# Mutating a minibinder against a RidA family protein

The target was a RidA family protein.

Target sequence: MVKHVISGPGMEGLPLSEAVRAGDFIFISGMVGFGPDGRIVEGGVAAETDRIMADAADLLKRAGASLADIVKVSICLTDANDFAAFNEAYARYFRKDPPARVSLVADLTIDARVEMDFVAYTGK

Starting binder sequence: SDDSWKLAEFDFRVEKLDDDGEVVGEYDIAPIGAQADEDDPDDLADLLEDARAAVVKIVRDDYGDDNVRVVVENIEVDV

Co-folded model of the target and the binder:
């Protein structure tokens, strides 16, 4: 099995790839809702979720896949009170056959309300 | 069918209004996405209205502003 970096080099100076393909699987590093200015988008957890989902969709498209190929999502929220707003935004992207999911409340290494990672499966 | 489900993205221009209804600013709100069923001819229109409501809620919750105009700038399907 050969690993491929899907999105080119990872972040400068960090020991991670943005995504890695291994066989039929694509593993996507944790994403936070960075806007084009490099800051977390305004609009709370809902806006951050929409930004993350747009970036995940774009990355998967560049890899020849789509959000429909996601089989697992891991979510960290920094505030349990954000769960309802997060879940409302999240549910819009996974109406049909939602992926397996885990959600936790924890501090993040970046000043954001939500971080998500994804696993996609392109076989069948 | 399972093949009918596609990602739709809605781009909005969100205008801040004054008390006279004149545009005095804009909010930078990321596109709103939703999984759409292309086999249901009403689904995209329903999702657009849901996305519009989501934008209004974001602005109210994060900026405390109920006085906005939400203009659809783009709808893209199969993103």
């Amino acid at each position: 099995m050969v690993k491929h970096v899907i999105s080119g080099p990872g972040m400068e100076g960090l020991p991670l790839s943005e995504a890695v393909r291994a066989g039929d699987f694509i593993f996507i590093s944790g994403m936070v809702g960075f806007g084009p200015d490099g800051r977390i988008v305004e609009g709370g957890v809902a806006a951050e979720t929409d930004r993350i989902m747009a970036d995940a969709a774009d990355l998967l498209k560049r890899a020849g896949a789509s959000l429909a190929d996601i089989v697992k999502v891991s979510i960290c929220l920094t505030d349990a009170n954000d769960f309802a707003a997060f879940n409302e935004a999240y549910a819009r992207y996974f109406r049909k056959d939602p992926p397996a999911r885990v959600s936790l409340v924890a501090d993040l290494t970046i000043d954001a309300r939500v971080e998500m990672d994804f696993v996609a499966y392109t076989g069948k | 069918s399972d093949d009918s489900w596609k990602l739709a993205e809605f781009d909005f221009r969100v205008e801040k209004l004054d008390d006279d209804g004149e545009v005095v600013g804009e909010y930078d709100i990321a596109p709103i996405g939703a999984q759409a069923d292309e086999d249901d001819p009403d689904d995209l229109a329903d999702l657009l209205e849901d996305a519009r409501a989501a934008v209004v809620k974001i602005v109210r919750d994060d900026y405390g502003d109920d006085n906005v105009r939400v203009v659809v700038e783009n709808i893209e399907v199969d993103v």

All structures and changes in binding described here were predicted by computation, and none was measured.

## G33A and I58N

The binder's Gly33, in its third strand, hydrogen-bonded through its backbone to target Arg92 and Tyr93, while Ile58, in its helix, rested against target Gly43 and Ala46. Predictions suggested that the G33A/I58N mutant might well bind far less tightly than the parent sequence, meaning the best design so far.

No reliable complex emerged, and the parent was retained. An added methyl group may have crowded the strand, or polar asparagine may have spoiled the helix's packing.

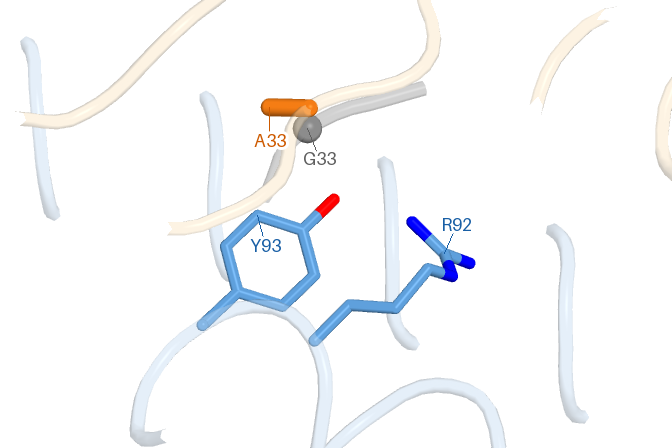
G33A beside target Arg92 and Tyr93, with the old side chain gray, the new one orange and target residues blue. Dashes in these pictures mark polar contacts in a single prediction; the text counts only contacts that most of the models share.

## D43V

Asp43, in the binder's helix, formed a salt bridge with target Arg95. The prediction for D43V was reduced binding.

The mutant could not be placed confidently and was dropped. Valine has no charge to offer arginine and is less suited to helices than many residues, so either could have contributed.

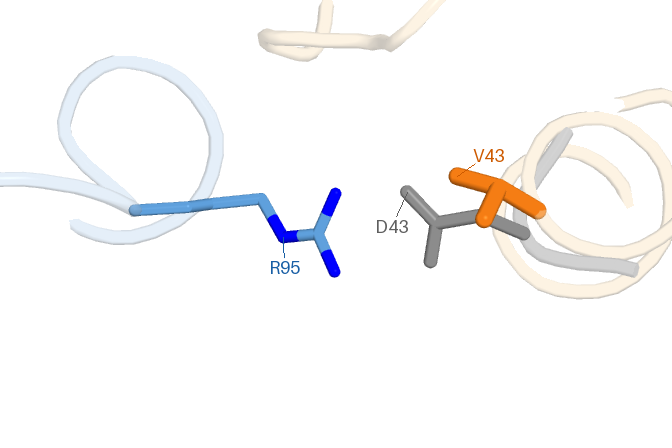
D43V with target Arg95.

## D2W and G33W

The binder's loop residue Asp2 paired with target Lys96, close to the like charge of target Asp97. Binder Gly33 made backbone hydrogen bonds to target Arg92 and Tyr93. With D2W and G33W, modelled binding fell far below that of the parent sequence.

The bound arrangement was uncertain, and neither mutation was kept. A bulky indole may have pushed the strand away, although the lost salt bridge could also have mattered.

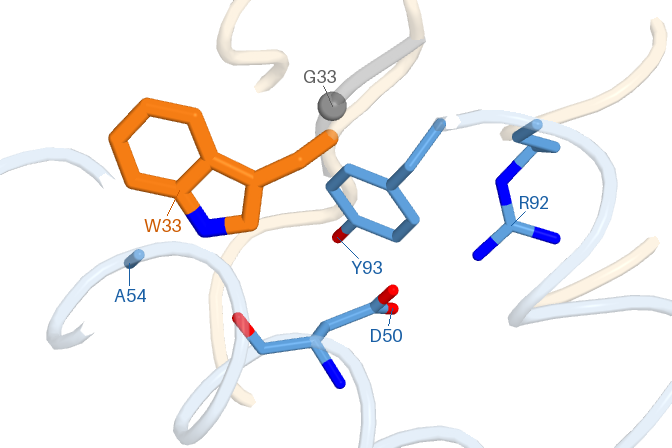
G33W with target Asp50, Ala54, Arg92 and Tyr93.

## W5Y and G33Y

Trp5, in the binder's first strand, lay against target Arg95 and Lys96, while binder Gly33 bonded to target Arg92 and Tyr93. The W5Y/G33Y mutant was predicted to associate much less readily than the parent sequence.

It gave no trustworthy structure and was discarded. Tyrosine offers less packing surface than tryptophan and demands far more room than glycine, so both mutations were plausible causes.

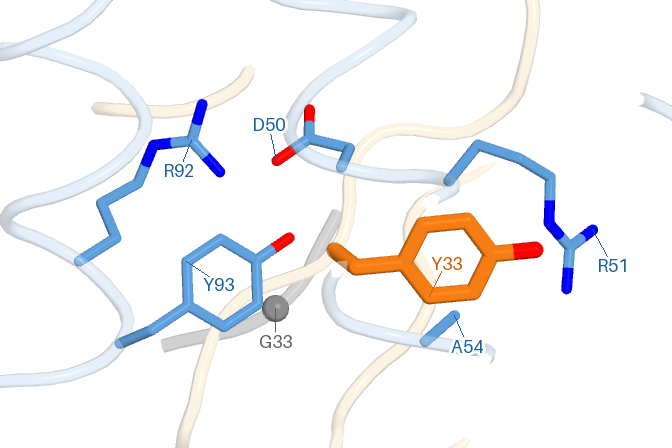
G33Y among target Asp50, Arg51, Ala54, Arg92 and Tyr93.

## A34R and Q35R

In the binder's third strand, Ala34 touched target Arg92. Its neighbor Gln35 paired backbone to backbone with that arginine, packed along target Tyr93 through Lys96, and hydrogen-bonded to Arg95 and Lys96. Set against the parent sequence, the A34R/Q35R mutant showed inferior predicted binding.

Its placement was unresolved, and it was set aside. The new arginines probably met repulsion from this positive patch, and the glutamine's side-chain hydrogen bonds may have been missed.

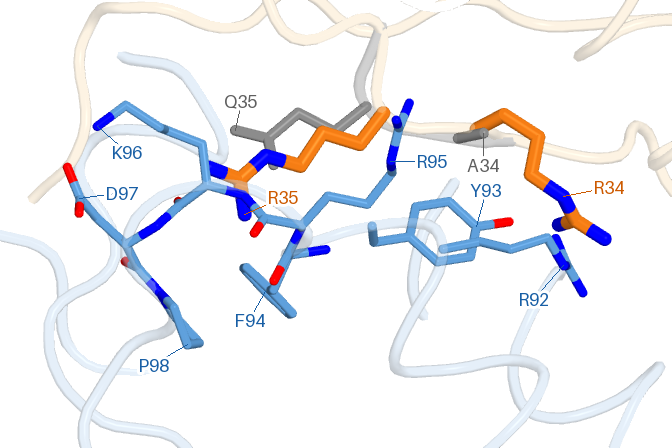
Q35R and A34R overlaid on the parent's pose, with target Arg92 through Pro98.

## D43W and Y63K

In the binder's helix, Asp43 paired with target Arg95, and Tyr63 packed against and hydrogen-bonded to target Glu42. By prediction, the D43W/Y63K mutant might well bind much less tightly than the parent sequence.

No dependable complex was obtained, and the parent stood. Lysine could in principle attract Glu42, but any such benefit apparently failed to offset the other changes, including the lost aspartate.

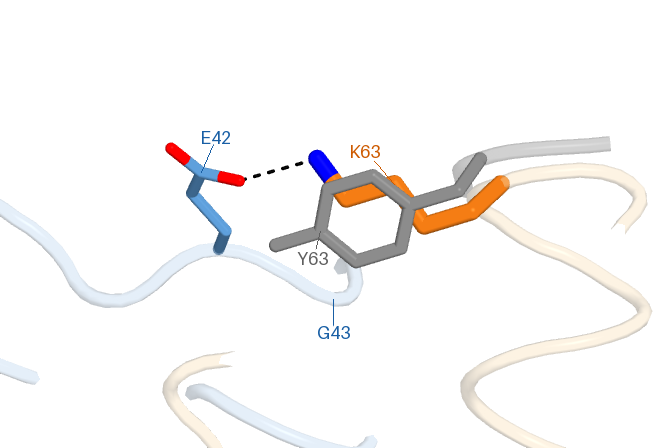
Y63K with target Glu42 and Gly43.

## D37Q

Asp37, in the binder's third strand, only grazed target Arg95. The computed verdict on D37Q was sharply reduced binding.

The mutant lacked a convincing bound position and was dropped. So slight a contact did not explain the loss, though longer-range attraction to the positive patch may have mattered.

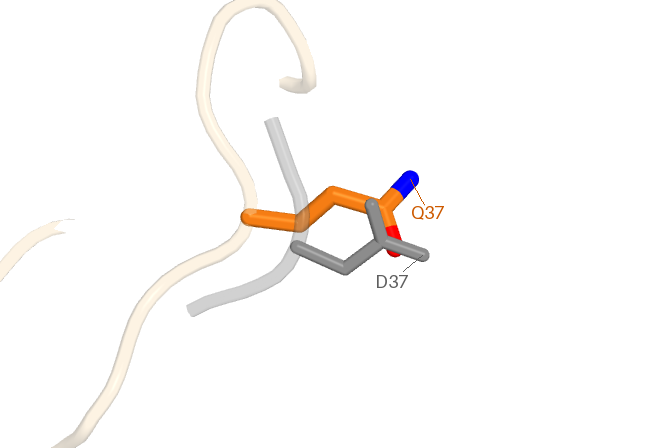
D37Q, with no target residue near enough to be drawn.

## P31L and L47E

The binder's loop residue Pro31 brushed target Asp50, and its helical Leu47 leaned on target Arg95. After P31L and L47E, modelled binding moved steeply downward from the parent sequence.

New contacts could not be assigned, and both mutations were discarded. Removing proline may have loosened the loop, or glutamate may have replaced useful nonpolar packing with a poorly placed charge.

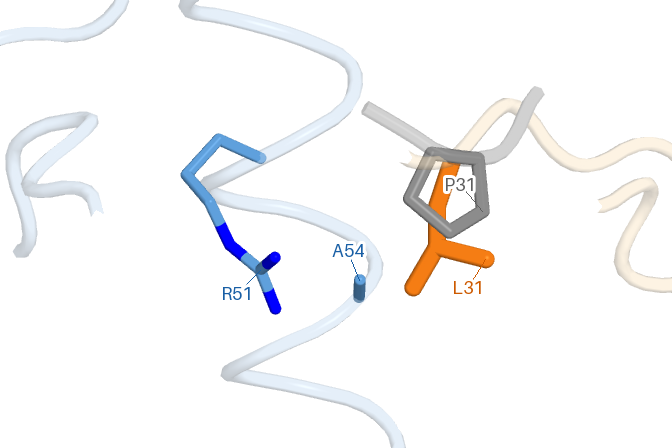
P31L overlaid on the parent's pose, near target Arg51 and Ala54.

## A30P and D50E

Neither Ala30, in a binder loop, nor Asp50, in the binder's helix, touched the target consistently. Compared with the parent sequence, the A30P/D50E mutant had superior predicted binding.

Pro30 now packed against target Ala47, and Glu50 against target Arg92. Proline may have stiffened the loop while adding nonpolar surface, and glutamate reaches farther and suits a helix better than aspartate. Their contributions could not be separated, and both entered the parent sequence.

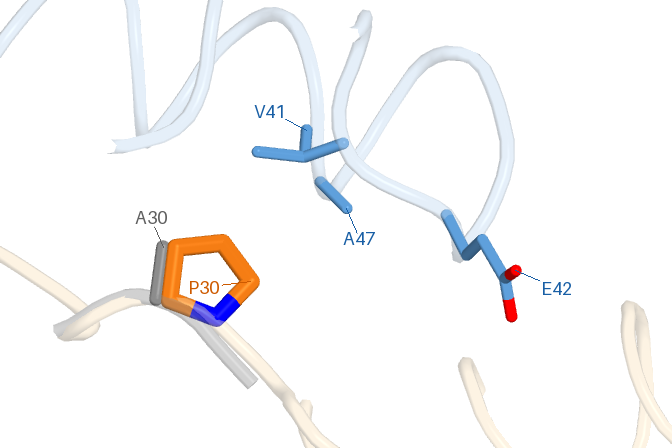
A30P with target Val41, Glu42 and Ala47.

## L7F

Leu7, in the binder's first strand, nestled against target Leu67 and Tyr93. Taken alone, L7F might well loosen binding relative to the parent sequence, according to the prediction.

Phenylalanine kept both contacts and also reached target Ala68. Its rigid ring perhaps fitted this hydrophobic patch less comfortably, a reminder that touching more residues need not help. Leucine stayed.

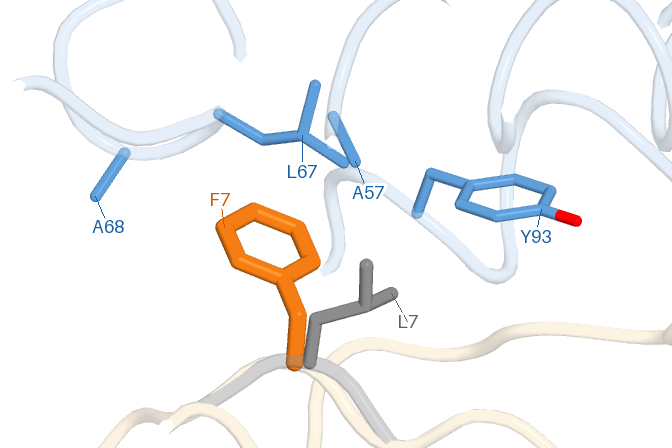
L7F with target Ala57, Leu67, Ala68 and Tyr93.

## I32P

The binder's loop residue Ile32 made only glancing contact with target Asp50, Arg92 and Tyr93. The prediction for I32P was enhanced binding.

Pro32 touched the same residues just as lightly, but binder Pro30 gained packing against target Val41, and binder Leu47 settled back against target Arg95. Proline restricts the backbone, so it probably acted by shaping the loop and seating other residues. I32P was carried forward.

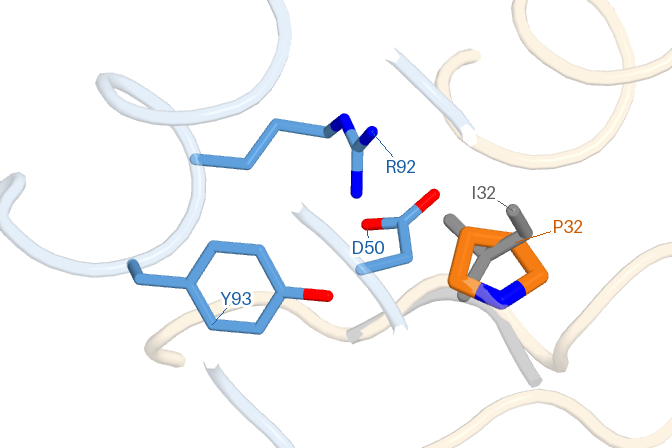
I32P with target Asp50, Arg92 and Tyr93.

## W5D and L47A

The binder's strand residue Trp5 covered target Arg95 and Lys96, and its helical Leu47 also met Arg95. In the model, W5D and L47A sent binding far below that of the parent sequence.

The mutant found no well-defined position and was discarded. Both mutations removed nonpolar surface that likely cradled these long target side chains, and the added negative charge evidently did not compensate.

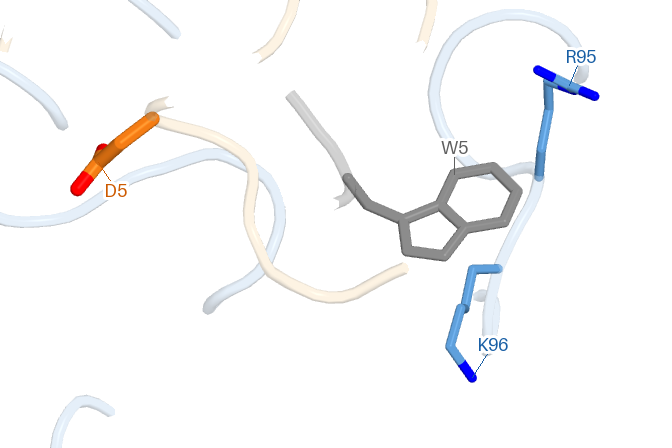
W5D overlaid on the parent's pose, with target Arg95 and Lys96.

## D43Q

Binder Asp43 still made its salt bridge from the helix to target Arg95. The D43Q mutant was expected to associate less readily than the parent sequence.

Gln43 scarcely reached Arg95, and binder Gln35 lost the hydrogen bond from its backbone to that residue. Binder Glu50 picked up a salt bridge with Arg95, apparently an inadequate substitute. As with D43V, this pointed to a need for negative charge at position 43, and aspartate stayed.

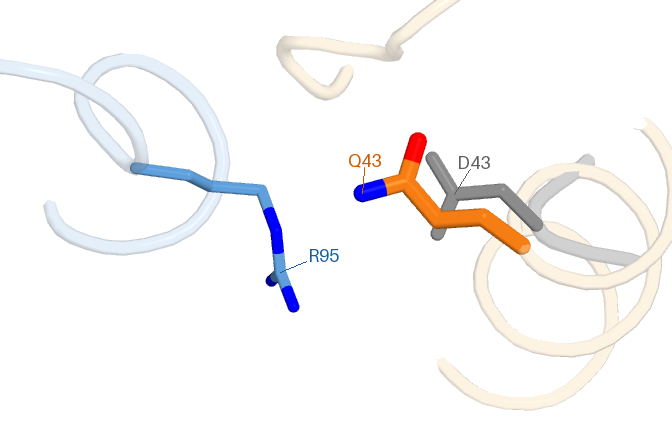
D43Q with target Arg95.

## D28K and I58R

The binder's loop residue Asp28 had no lasting target contact, while its helical Ile58 sat against target Gly43, Ala46 and Ala47. Next to the parent sequence, the D28K/I58R mutant was far inferior in computed binding.

Lys28 made no steady contact either. Arg58 kept Gly43 and Ala46 and formed a salt bridge with target Asp50, but approached the positive target Arg92, which lost its packing with binder Glu50. Repulsion and disturbed packing may have outweighed the new bridge, though D28K could have contributed. Neither was kept.

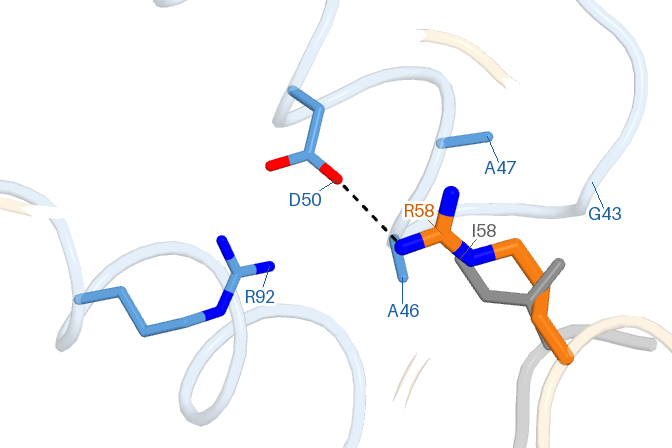
I58R with target Gly43, Ala46, Ala47, Asp50 and Arg92.

## P30T

Pro30, in the binder's loop, rested on target Val41 and Ala47. On its own, the model suggested, P30T might well make binding far less tight than in the parent sequence.

No credible complex resulted, and proline stayed. Threonine presumably lacked the ring's rigidity and nonpolar fit, supporting a role for proline in the earlier A30P/D50E result.

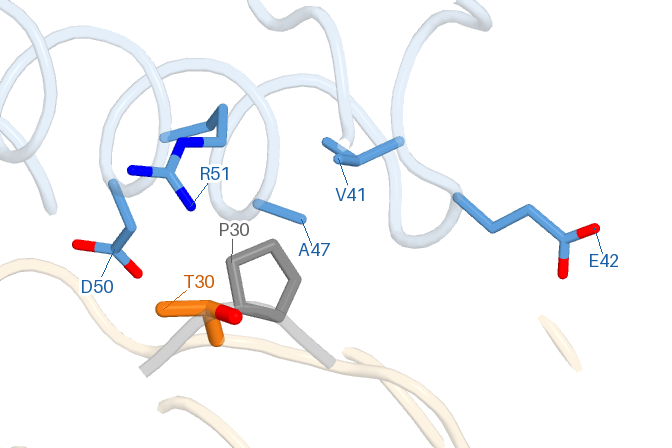
P30T overlaid on the parent's pose, with target Val41, Glu42, Ala47, Asp50 and Arg51.

## G33Y and Y63G

The binder's strand residue Gly33 bonded through its backbone to target Arg92 and Tyr93, and its helical Tyr63 hydrogen-bonded to target Glu42. The predicted effect of G33Y with Y63G was greatly reduced binding.

The geometry remained uncertain, and the mutant was dropped. Crowding at position 33 again seemed likely, although glycine at position 63 could also have destabilized the helix.

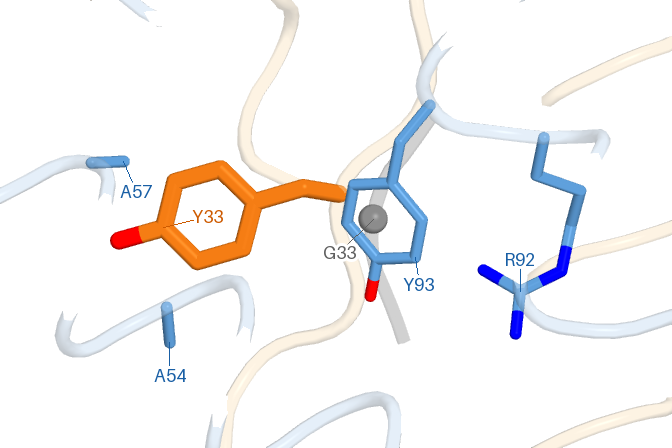
G33Y with target Ala54, Ala57, Arg92 and Tyr93.

## D62N and Y63L

In the binder's helix, Asp62 lay against target Gly43, and Tyr63 hydrogen-bonded to target Glu42. After D62N and Y63L, modelled binding moved upward from the parent sequence.

Asn62 kept the packing and hydrogen-bonded to the backbone of Gly43, while Leu63 only skimmed Glu42 and Gly43. Binder Pro30 also gained contact with target Arg51. Removing a negative charge near Glu42 may have eased repulsion, but neither mutation was tested alone. Both joined the parent sequence.

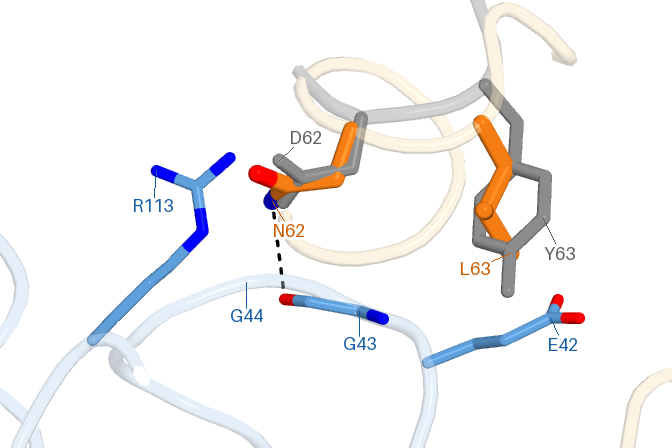
D62N and Y63L with target Glu42, Gly43, Gly44 and Arg113.

## P32V and A34M

The binder's loop residue Pro32 lightly touched target Asp50, Arg92 and Tyr93, and its strand residue Ala34 packed against Arg92. The P32V/A34M mutant was predicted to associate less readily than the parent sequence.

Both new residues kept those contacts, and binder Gln35 gained packing against target Arg95. However, binder Leu47 and Glu50 lost theirs with target Arg95 and Arg92, respectively. A looser loop or the larger methionine may have shifted the helix. The parent was retained.

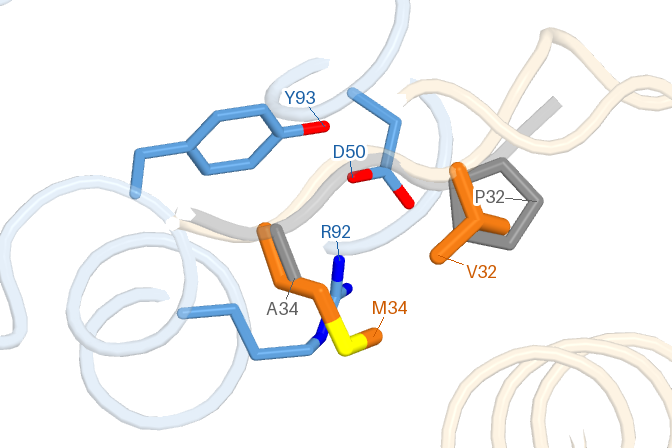
P32V and A34M with target Asp50, Arg92 and Tyr93.

## The final sequence

The best design carried A30P, I32P, D50E, D62N and Y63L. Its predicted binding was far better than that of the starting sequence, and its interface was modelled with confidence.

Final binder sequence: SDDSWKLAEFDFRVEKLDDDGEVVGEYDIPPPGAQADEDDPDDLADLLEEARAAVVKIVRDNLGDDNVRVVVENIEVDV

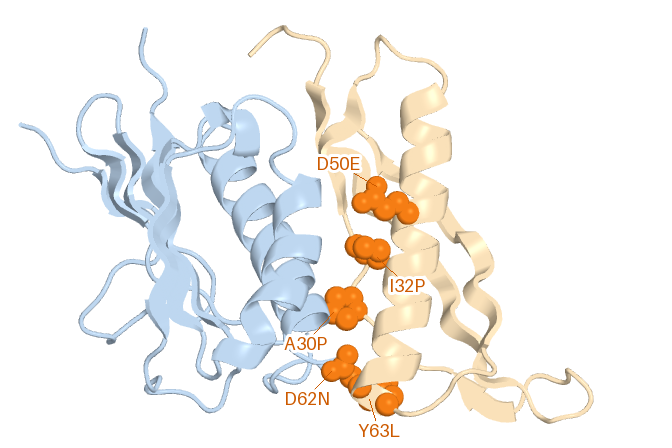
The whole final complex, with the target pale blue, the binder pale orange and side chains that differ from the start as orange spheres.

## What this target wants from a binder

The predictions favored a binder strand lying close along target Arg92 through Lys96, with glycine at position 33, small alanine at 34 and hydrogen-bonding glutamine at 35. Around target Arg95, they favored both negative charge, from binder Asp43 and Asp37, and nonpolar packing, from Trp5 and Leu47. Binder Glu50 packed against target Arg92, and leucine was preferred to phenylalanine at position 7.

Toward target Val41 through Arg51, the preferred binder offered Pro30, apparently braced by Pro32, along with hydrophobic Ile58 and neutral Asn62 beside Leu63. Binder Lys57 also paired with target Glu88, and the backbone of binder Asp78 bonded to target Lys61, though neither position was varied.

The predictions argued against neutralizing binder Asp37 or Asp43 and against replacing Pro30. Less certainly, because these mutations came in pairs, they disfavored enlarging Gly33, removing Pro31 or Pro32, shrinking the nonpolar side chains around target Arg95, and bringing arginine near the target's positive patch.